# Side-chain chemistry at a nanobody interface with an SseB N-terminal domain

This site asks a binder to do several kinds of chemistry at once: satisfy the backbone hydrogen bonds of exposed strands, cover nonpolar side chains and accommodate an acidic residue on a nearby helix. The target is an SseB protein N-terminal domain-containing protein from Streptosporangiaceae, and the binder is a nanobody. Every structure, gain, loss and unchanged result described here is computed rather than measured.

Target sequence: MSDIPLFVPIRIGASFLSLRLFRTPSGTRTAVAFSSSARLAEVLGAEQPWTRISEPGLRGLLQDLGVVGVVVDPTVTPVQRVA

Starting nanobody: QVQLVESGGGLVQPGGSLRLSCAASGFNIDSYAMAWFRQAPGKEREGVSWLLIKYGMTTYVDSVKDRFTISRHNANNTVYLQMNMLKPEDTAIYYCAAFGRSGRPGVIFGFHYWGQGTQVTVSS

Co-folded model of the target and the binder:
Amino acid sequence: MSDIPLFVPIRIGASFLSLRLFRTPSGTRTAVAFSSSARLAEVLGAEQPWTRISEPGLRGLLQDLGVVGVVVDPTVTPVQRVA
Amino acid sequence: QVQLVESGGGLVQPGGSLRLSCAASGFNIDSYAMAWFRQAPGKEREGVSWLLIKYGMTTYVDSVKDRFTISRHNANNTVYLQMNMLKPEDTAIYYCAAFGRSGRPGVIFGFHYWGQGTQVTVSS
């Protein structure tokens, strides 16, 4: 079956590409993902860069980054610390 | 030896299309984040599109979304940038770049290799 795309916030610099991560209230790093770019913009702002990725693709990326948690379609911005 | 060679640039009328190619040798593009950058006269080089093949991830800057498509052809180790509905502000030298994994905290991929560039000119 084809995977439903997810939309994830990113940070793009002149010489790097990174995934924007957030911290839970307990201090653990988590990713966030959205079922649409419109929902992403509602929560994180229209100027937040994002990328499209499949669920298996995101799982592989988070595994490689050592990120255990992901929240899909949060309704408010999760707690954020310095990236 | 690692090499990135861009081709497919040229002169095109507004509204037209071009397809850029970036042939990679000396490494497998599946292991890298592949990217297109551009530099217009008098401006700093800016990222345009990224392809992280391992994760099936594509990214575009807002100014080119829905007009440009990054893709690859596995058999020939080549990345493409299909550019449609071209505008005069798309005029620039376009560079292919390959990003390897970074050891820096907070960075997934950093720059490693660059092509020499191919000129795209959209005449108004």
């Amino acid at each position: 079956m084809s995977d439903i795309p997810l939309f994830v916030p990113i940070r793009i610099g002149a010489s790097f590409l990174s995934l924007r991560l957030f911290r839970t209230p307990s201090g653990t790093r988590t990713a966030v993902a959205f079922s649409s770019s419109a929902r992403l913009a509602e929560v994180l702002g229209a100027e937040q860069p994002w990328t499209r990725i499949s669920e298996p693709g995101l799982r592989g990326l988070l595994q490689d980054l050592g990120v255990v948690g992901v929240v899909v379609d949060p309704t408010v911005t999760p707690v954020q610390r310095v990236a | 030896q690692v090499q990135l060679v861009e081709s497919g640039g040229g002169l095109v009328q507004p509204g037209g299309s071009l397809r850029l190619s970036c042939a990679a040798s000396g490494f497998n593009i599946d292991s890298y984040a592949m990217a297109w950058f551009r530099q217009a006269p008098g401006k700093e080089r800016e990222g345009v599109s990224w392809l992280l093949i391992k994760y099936g991830m594509t990214t575009y800057v807002d100014s080119v979304k829905d007009r440009f498509t990054i893709s690859r052809h596995n058999a020939n180790n080549t990345v493409y940038l299909q550019m449609n509905m071209l505008k005069p502000e798309d005029t620039a030298i376009y560079y292919c770049a390959a990003f390897g994994r970074s050891g820096r905290p907070g960075v997934i991929f950093g720059f490693h290799y660059w092509g020499q560039g191919t000129q795209v000119t959209v005449s108004s």

Numbering is sequential along each chain, not an antibody scheme, and residues belong to the nanobody unless labelled as the target's. Initially, CDR3 pairs with the backbone of target S15 and L17, while CDR2 reaches target I12, the strand around target T51 and the helix. K54 and R101 form salt bridges with target D64. Each round mutates the best design so far, which is replaced only when a variant ranks better.

## CDR3 at the strand and CDR2 at the helix

In round 1, I108L+F109I+G110P is predicted to be neutral. Position 108 shifts from target L17 and S18 to target F16. I109 keeps the main-chain hydrogen bond to target L17, which appears not to require an aromatic side chain.

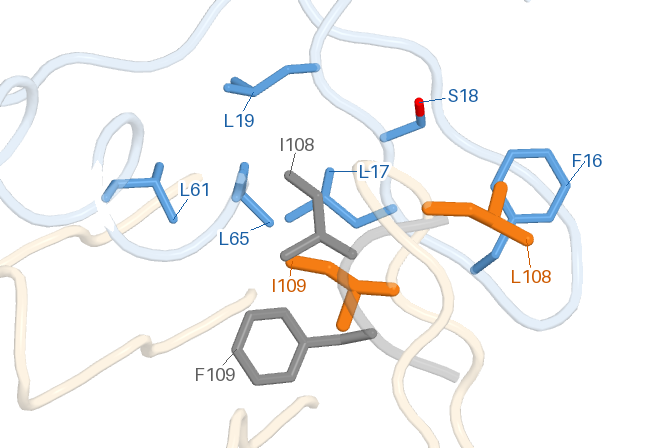
I108L+F109I near target F16, L17 and S18, with old side chains gray, new ones orange and target residues blue. The close-ups each come from a single predicted structure, whose polar contacts are dashed; the discussion ignores those that don't recur across predictions.

Round 2 tests Y55L+G56Q+F99A, which ranks worse. Y55 originally lies over target G57, G60 and L61, where the glycines leave room for a ring, and hydrogen-bonds to target D64. Leucine lacks both ring and hydroxyl, but the variant cannot be placed reliably, so that explanation is tentative.

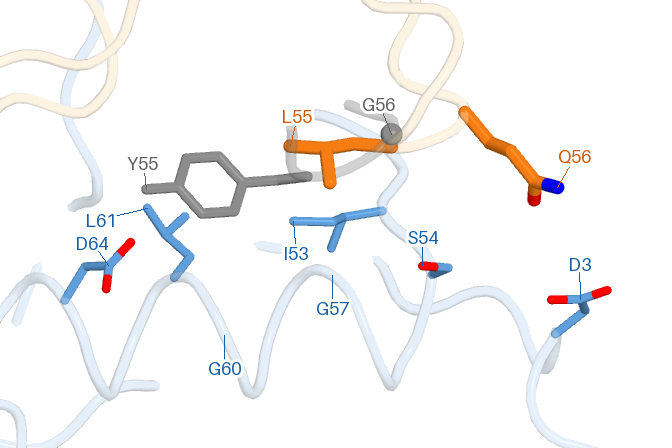
Y55L+G56Q near target G57, G60, L61 and D64.

With K54Y+R101N+I108M in round 3, the modelled interaction gets much weaker. No dependable binding arrangement emerges. Removing both positive partners of target D64 is a plausible cause, although the change at 108 may contribute.

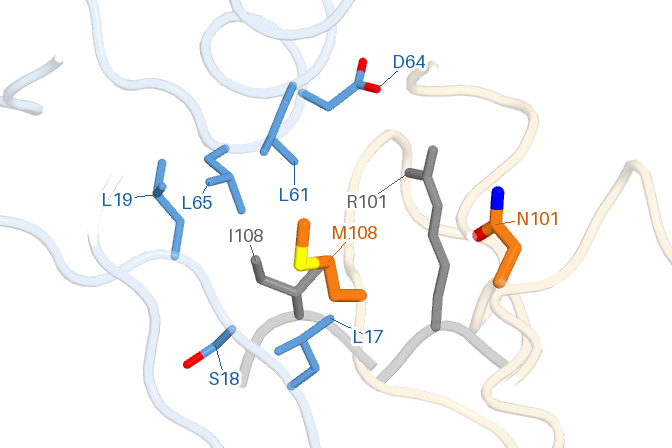
R101N+I108M near target L17, S18 and D64.

F99L+I108T+F111I, in round 4, is predicted to be beneficial and becomes the best design so far. Whereas F99 only grazes target S15, L99 rests against target F16. T108 adds hydrogen bonds to target S18 and the backbone of target L19, and I111 preserves the pairing with target S15. Better nonpolar fit and polar bonding along the strand may both help.

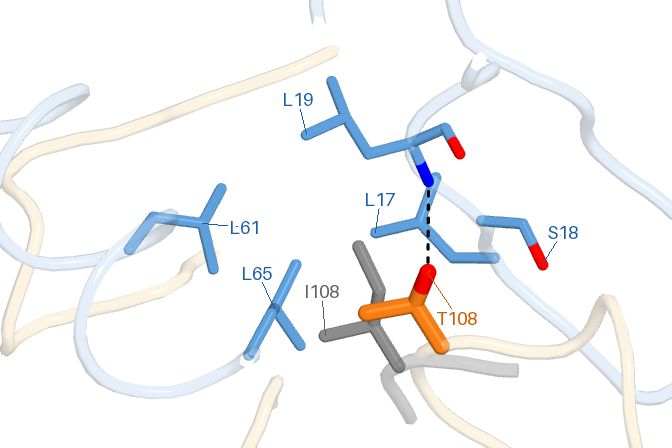
I108T near target S18, L19 and L65.

## The helix face and its surroundings

Round 5 introduces Y55L+T58D+R101Y+F109Y and ranks far worse. In the best design so far, Y55, R101 and F109 all touch the helix, with R101 now hydrogen-bonded to the backbone of target D64. Changing them together may undermine that patch, though the new complex is too uncertain to tell.

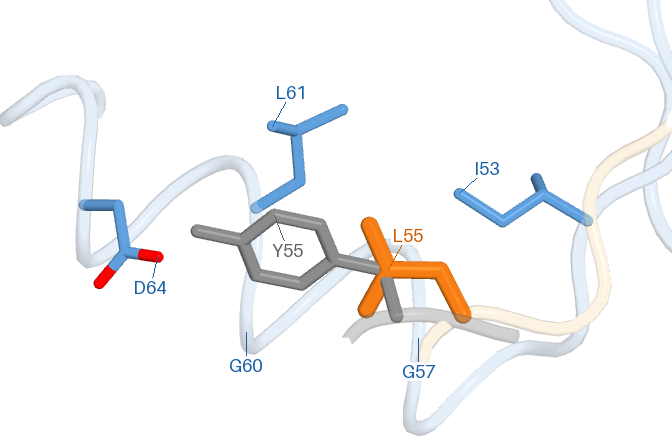
Y55L near target G57, G60, L61 and D64.

In round 6, L52Y+Y55W+F109L is predicted to be strongly deleterious. Larger rings at 52 and 55 could crowd the surface around target L17 and L61, while position 109 gives up the ring it holds near target L61. There is no trustworthy geometry to confirm either effect.

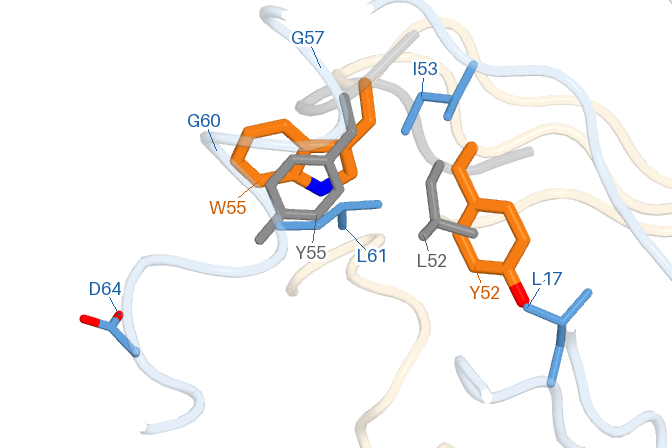
L52Y+Y55W near target L17, L61 and D64.

W50F+Y55I+L99R makes the modelled interaction far weaker in round 7, and the nanobody's position is unresolved. The mutations shrink the ring covering target I12 and L17, remove the tyrosine from the helix and put a charge where leucine meets target F16. Each could disturb nonpolar packing.

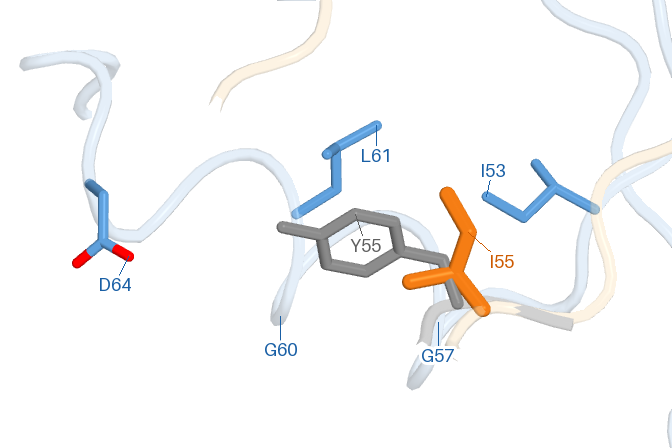
Y55I near target I53, G57, G60 and L61.

Round 8, Y55Q+R101Y+T108M, ranks far worse. All the replaced residues make hydrogen bonds: Y55 and R101 to target D64, and T108 to target S18 and L19. Disrupting helix and strand together may explain the result, but the new contacts cannot be assigned.

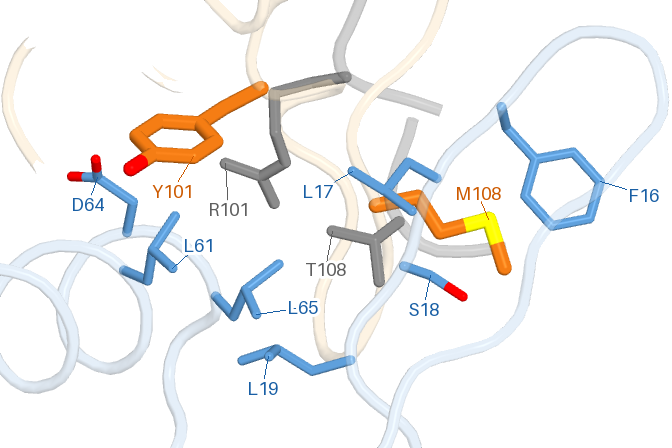
R101Y+T108M near target S18, L19, D64 and L65.

## The segment from target S15 to L19

L52Y+L99A+T108L is predicted to be deleterious in round 9. Alanine no longer reaches target F16, L108 only brushes the strand, and Y52 finds no lasting partner. R101 also loses its bond to target D64. These losses seem to outweigh new contacts from M57, T58 and K65.

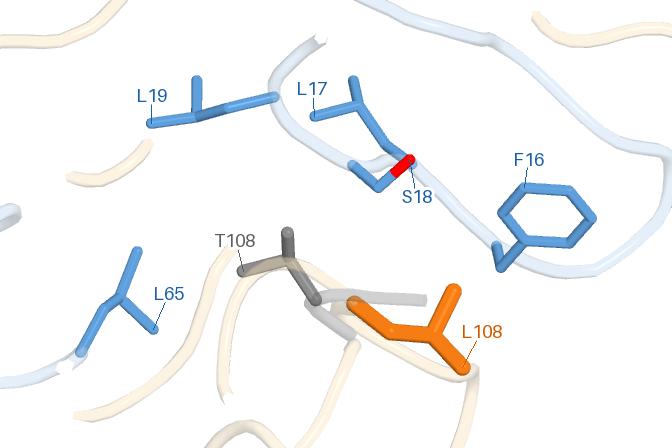
T108L near target L17, S18 and L19.

In round 10, L99M+V107W+G110Q weakens the modelled interaction. M99 still meets target F16, while W107 leaves that residue to pair with the backbone of target L19 and touch target L65. G106 and T108 lose their hydrogen bonds to target S18, suggesting that the loop rearranges at a cost.

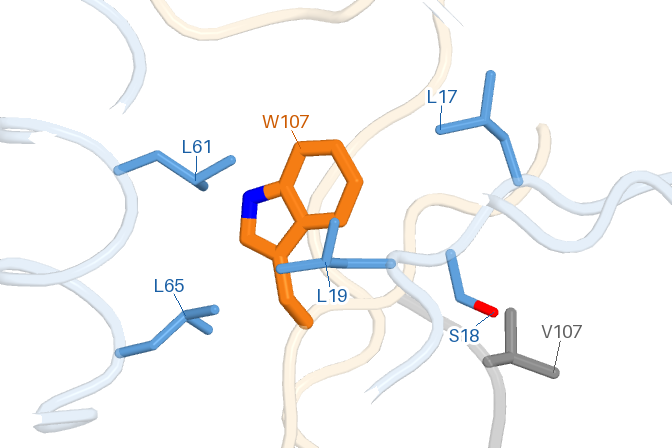
V107W near target L19 and L65, with the old binder laid onto the new pose.

Round 11 brings K54R+G106D+F109L+I111T, which ranks worse. The salt bridge to target D64 survives, as does backbone pairing with target S15 and L17. However, D106 lacks the bond to target S18 and L109 falls short of target L61, either of which might account for the decline.

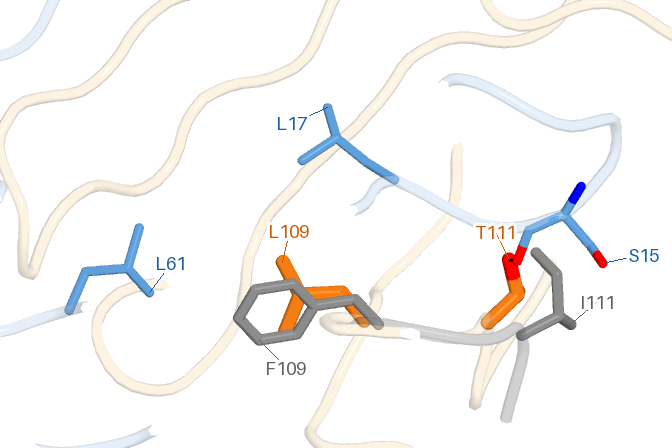
F109L+I111T near target S15, L17 and L61.

Y55V+T108M+G110L is predicted to be neutral in round 12 and is not carried forward. Valine covers less of the helix, and Y55's hydrogen bond and K54's salt bridge to target D64 disappear. Meanwhile, M108 spreads across target S18, L19, L61 and L65, and L110 meets target F16. Added nonpolar contact may offset the polar losses.

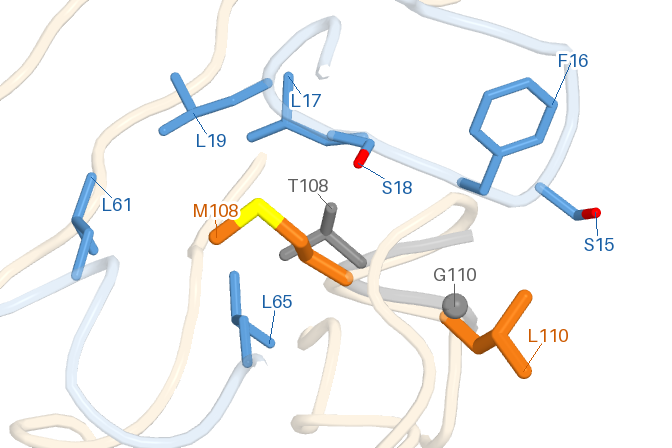
T108M+G110L near target F16, L19, L61 and L65.

## CDR2 from the helix to target T51

Round 13 combines W50Y+L52W+Y55H+F109I and ranks far worse, with no reliable placement on the target. The mutations reshape the surface facing target I12, L17 and L61. A poorer fit is plausible, since aromatic side chains differ considerably in size and polarity.

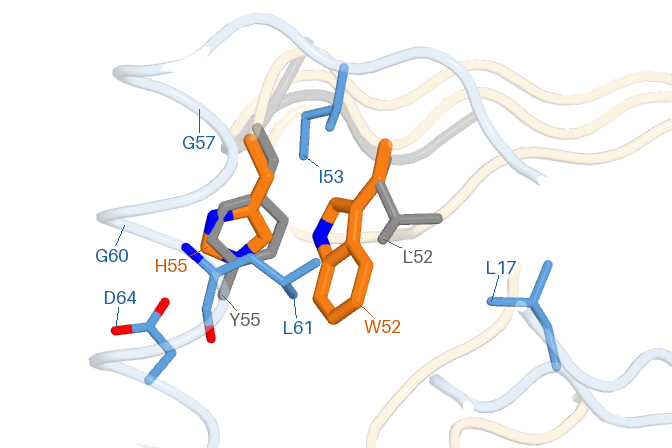
L52W+Y55H near target L17, L61 and D64.

In round 14, W50M+K54E+Y55D+T59S is predicted to be highly deleterious. Acidic side chains replace K54 and Y55, both partners of target D64. Charge repulsion is a likely factor, although the model settles on no convincing complex.

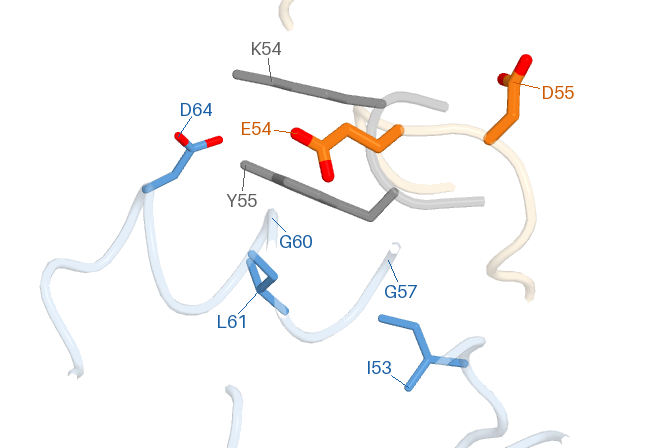
K54E+Y55D near target L61 and D64, with the variant laid onto the earlier design's pose.

With T58Y+T59S+G106Q in round 15, the modelled interaction gets weaker. Y58 gains packing and backbone pairing with target R52, but S59 loses target I10, and Q106 lacks glycine's bonds to target R11 and S18. K54 and Y55 also disengage from target D64, so the local gain apparently fails to cover the losses.

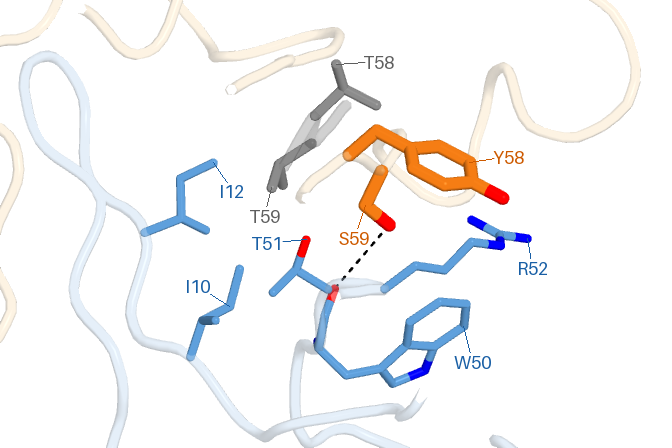
T58Y+T59S near target I10, W50, T51 and R52.

## CDR1 and the neighbouring loops

Round 16, A33L+G106P+V107T+H112D, ranks far better and becomes the best design so far. L33 reaches target L17, which alanine does not. T107 leaves target F16, hydrogen-bonds to the backbone of target L19 and sits against target L21 and L65, a setting suited to its mixed polar and nonpolar character. T108 gives up its hydrogen bonds, while L52 gains target L61 and T58 pairs with target R52. Neither P106 nor D112 holds a steady contact, so any contribution from them is unexplained, and no single mutation can take the credit.

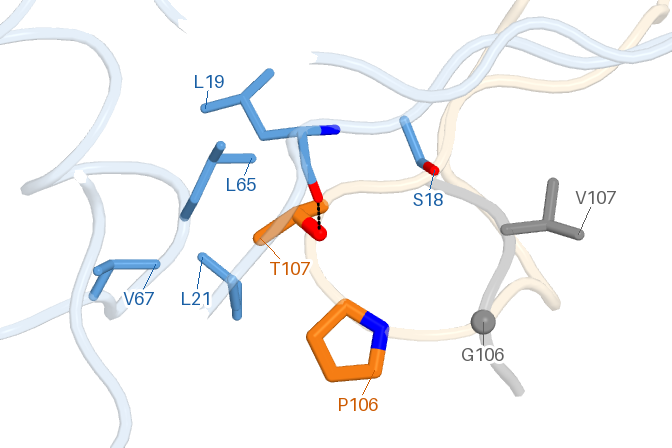
G106P+V107T near target L19, L21 and L65, with the old binder laid onto the new pose.

L33V+Y55V+T59S is predicted to be strongly deleterious in round 17. The shorter V33 loses target L17. V55 lies against target I53 and G57, abandoning target G60, L61 and D64, and L52 also loses target L61. The contrast with round 12 may reflect the absence of compensating contacts from M108 and L110.

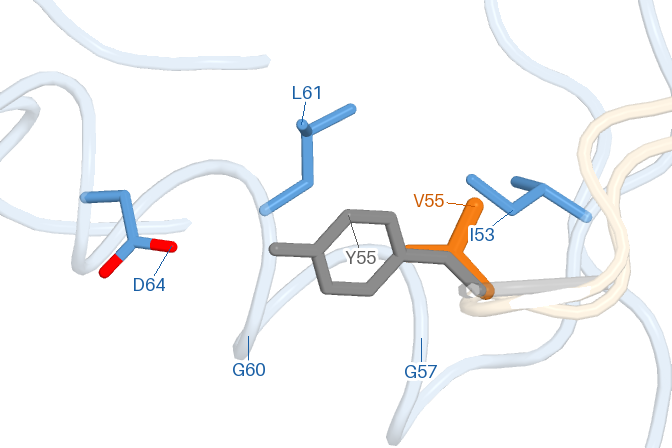
Y55V near target I53, G57, L61 and D64.

In round 18, Y55S+T59R+L99F makes the modelled interaction much weaker. S55 retains only target G57, and R59 trades the hydrogen bond with target T51 for one to the backbone of target W50. F99 still touches target F16, but T107 loosens its hold on target L19 and L21. The penalty may therefore be spread across the interface.

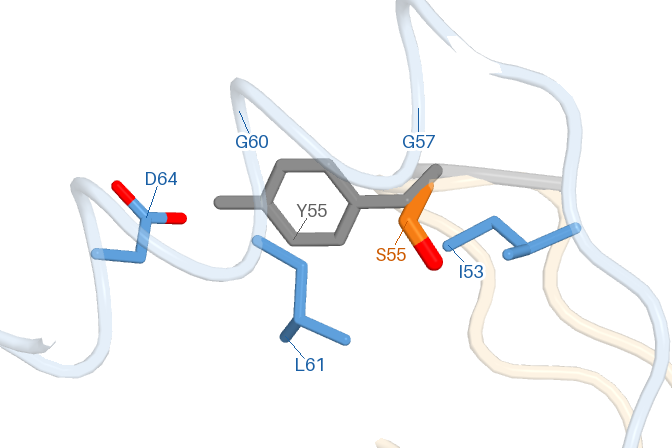
Y55S near target G57, G60, L61 and D64.

## The whole interface

The best design overall comes from round 16. It carries A33L+F99L+G106P+V107T+I108T+F111I+H112D, ranks far better than the starting nanobody and has a confidently predicted interface.

Final nanobody: QVQLVESGGGLVQPGGSLRLSCAASGFNIDSYLMAWFRQAPGKEREGVSWLLIKYGMTTYVDSVKDRFTISRHNANNTVYLQMNMLKPEDTAIYYCAALGRSGRPPTTFGIDYWGQGTQVTVSS

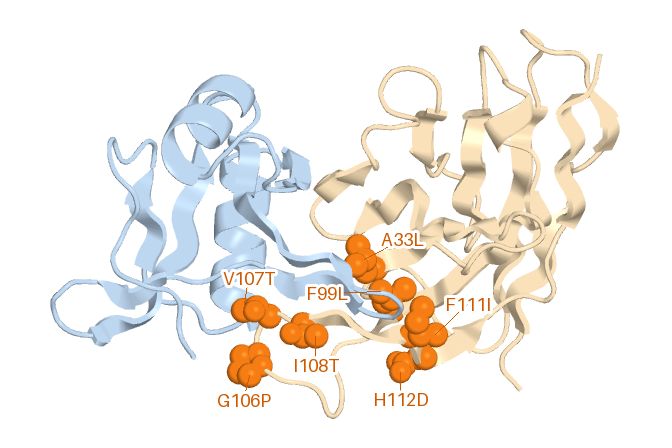
The final complex, with the target pale blue, the binder pale orange and side chains that differ from the start as orange spheres.

The predictions favor a CDR3 whose backbone pairs with target L19, L17 and S15 through positions 107, 109 and 111. The preferred combination has small, polar threonines at 107 and 108, with nonpolar cover around the strand: L33 and W50 on target L17, L99 on target F16 and I111 beside target S15. In CDR2, it has L52 against target L61, tyrosine at 55 across the helix glycines and a positive side chain at 54 beside target D64, while M57, T58 and T59 hold the strand around target T51.

The predictions disfavor acidic residues facing target D64, large rings at 52, side chains too short to reach the target from 33 or 99, and replacing Y55 without compensating contact elsewhere. Because every round changes several residues, these preferences are inferences from combinations of mutations.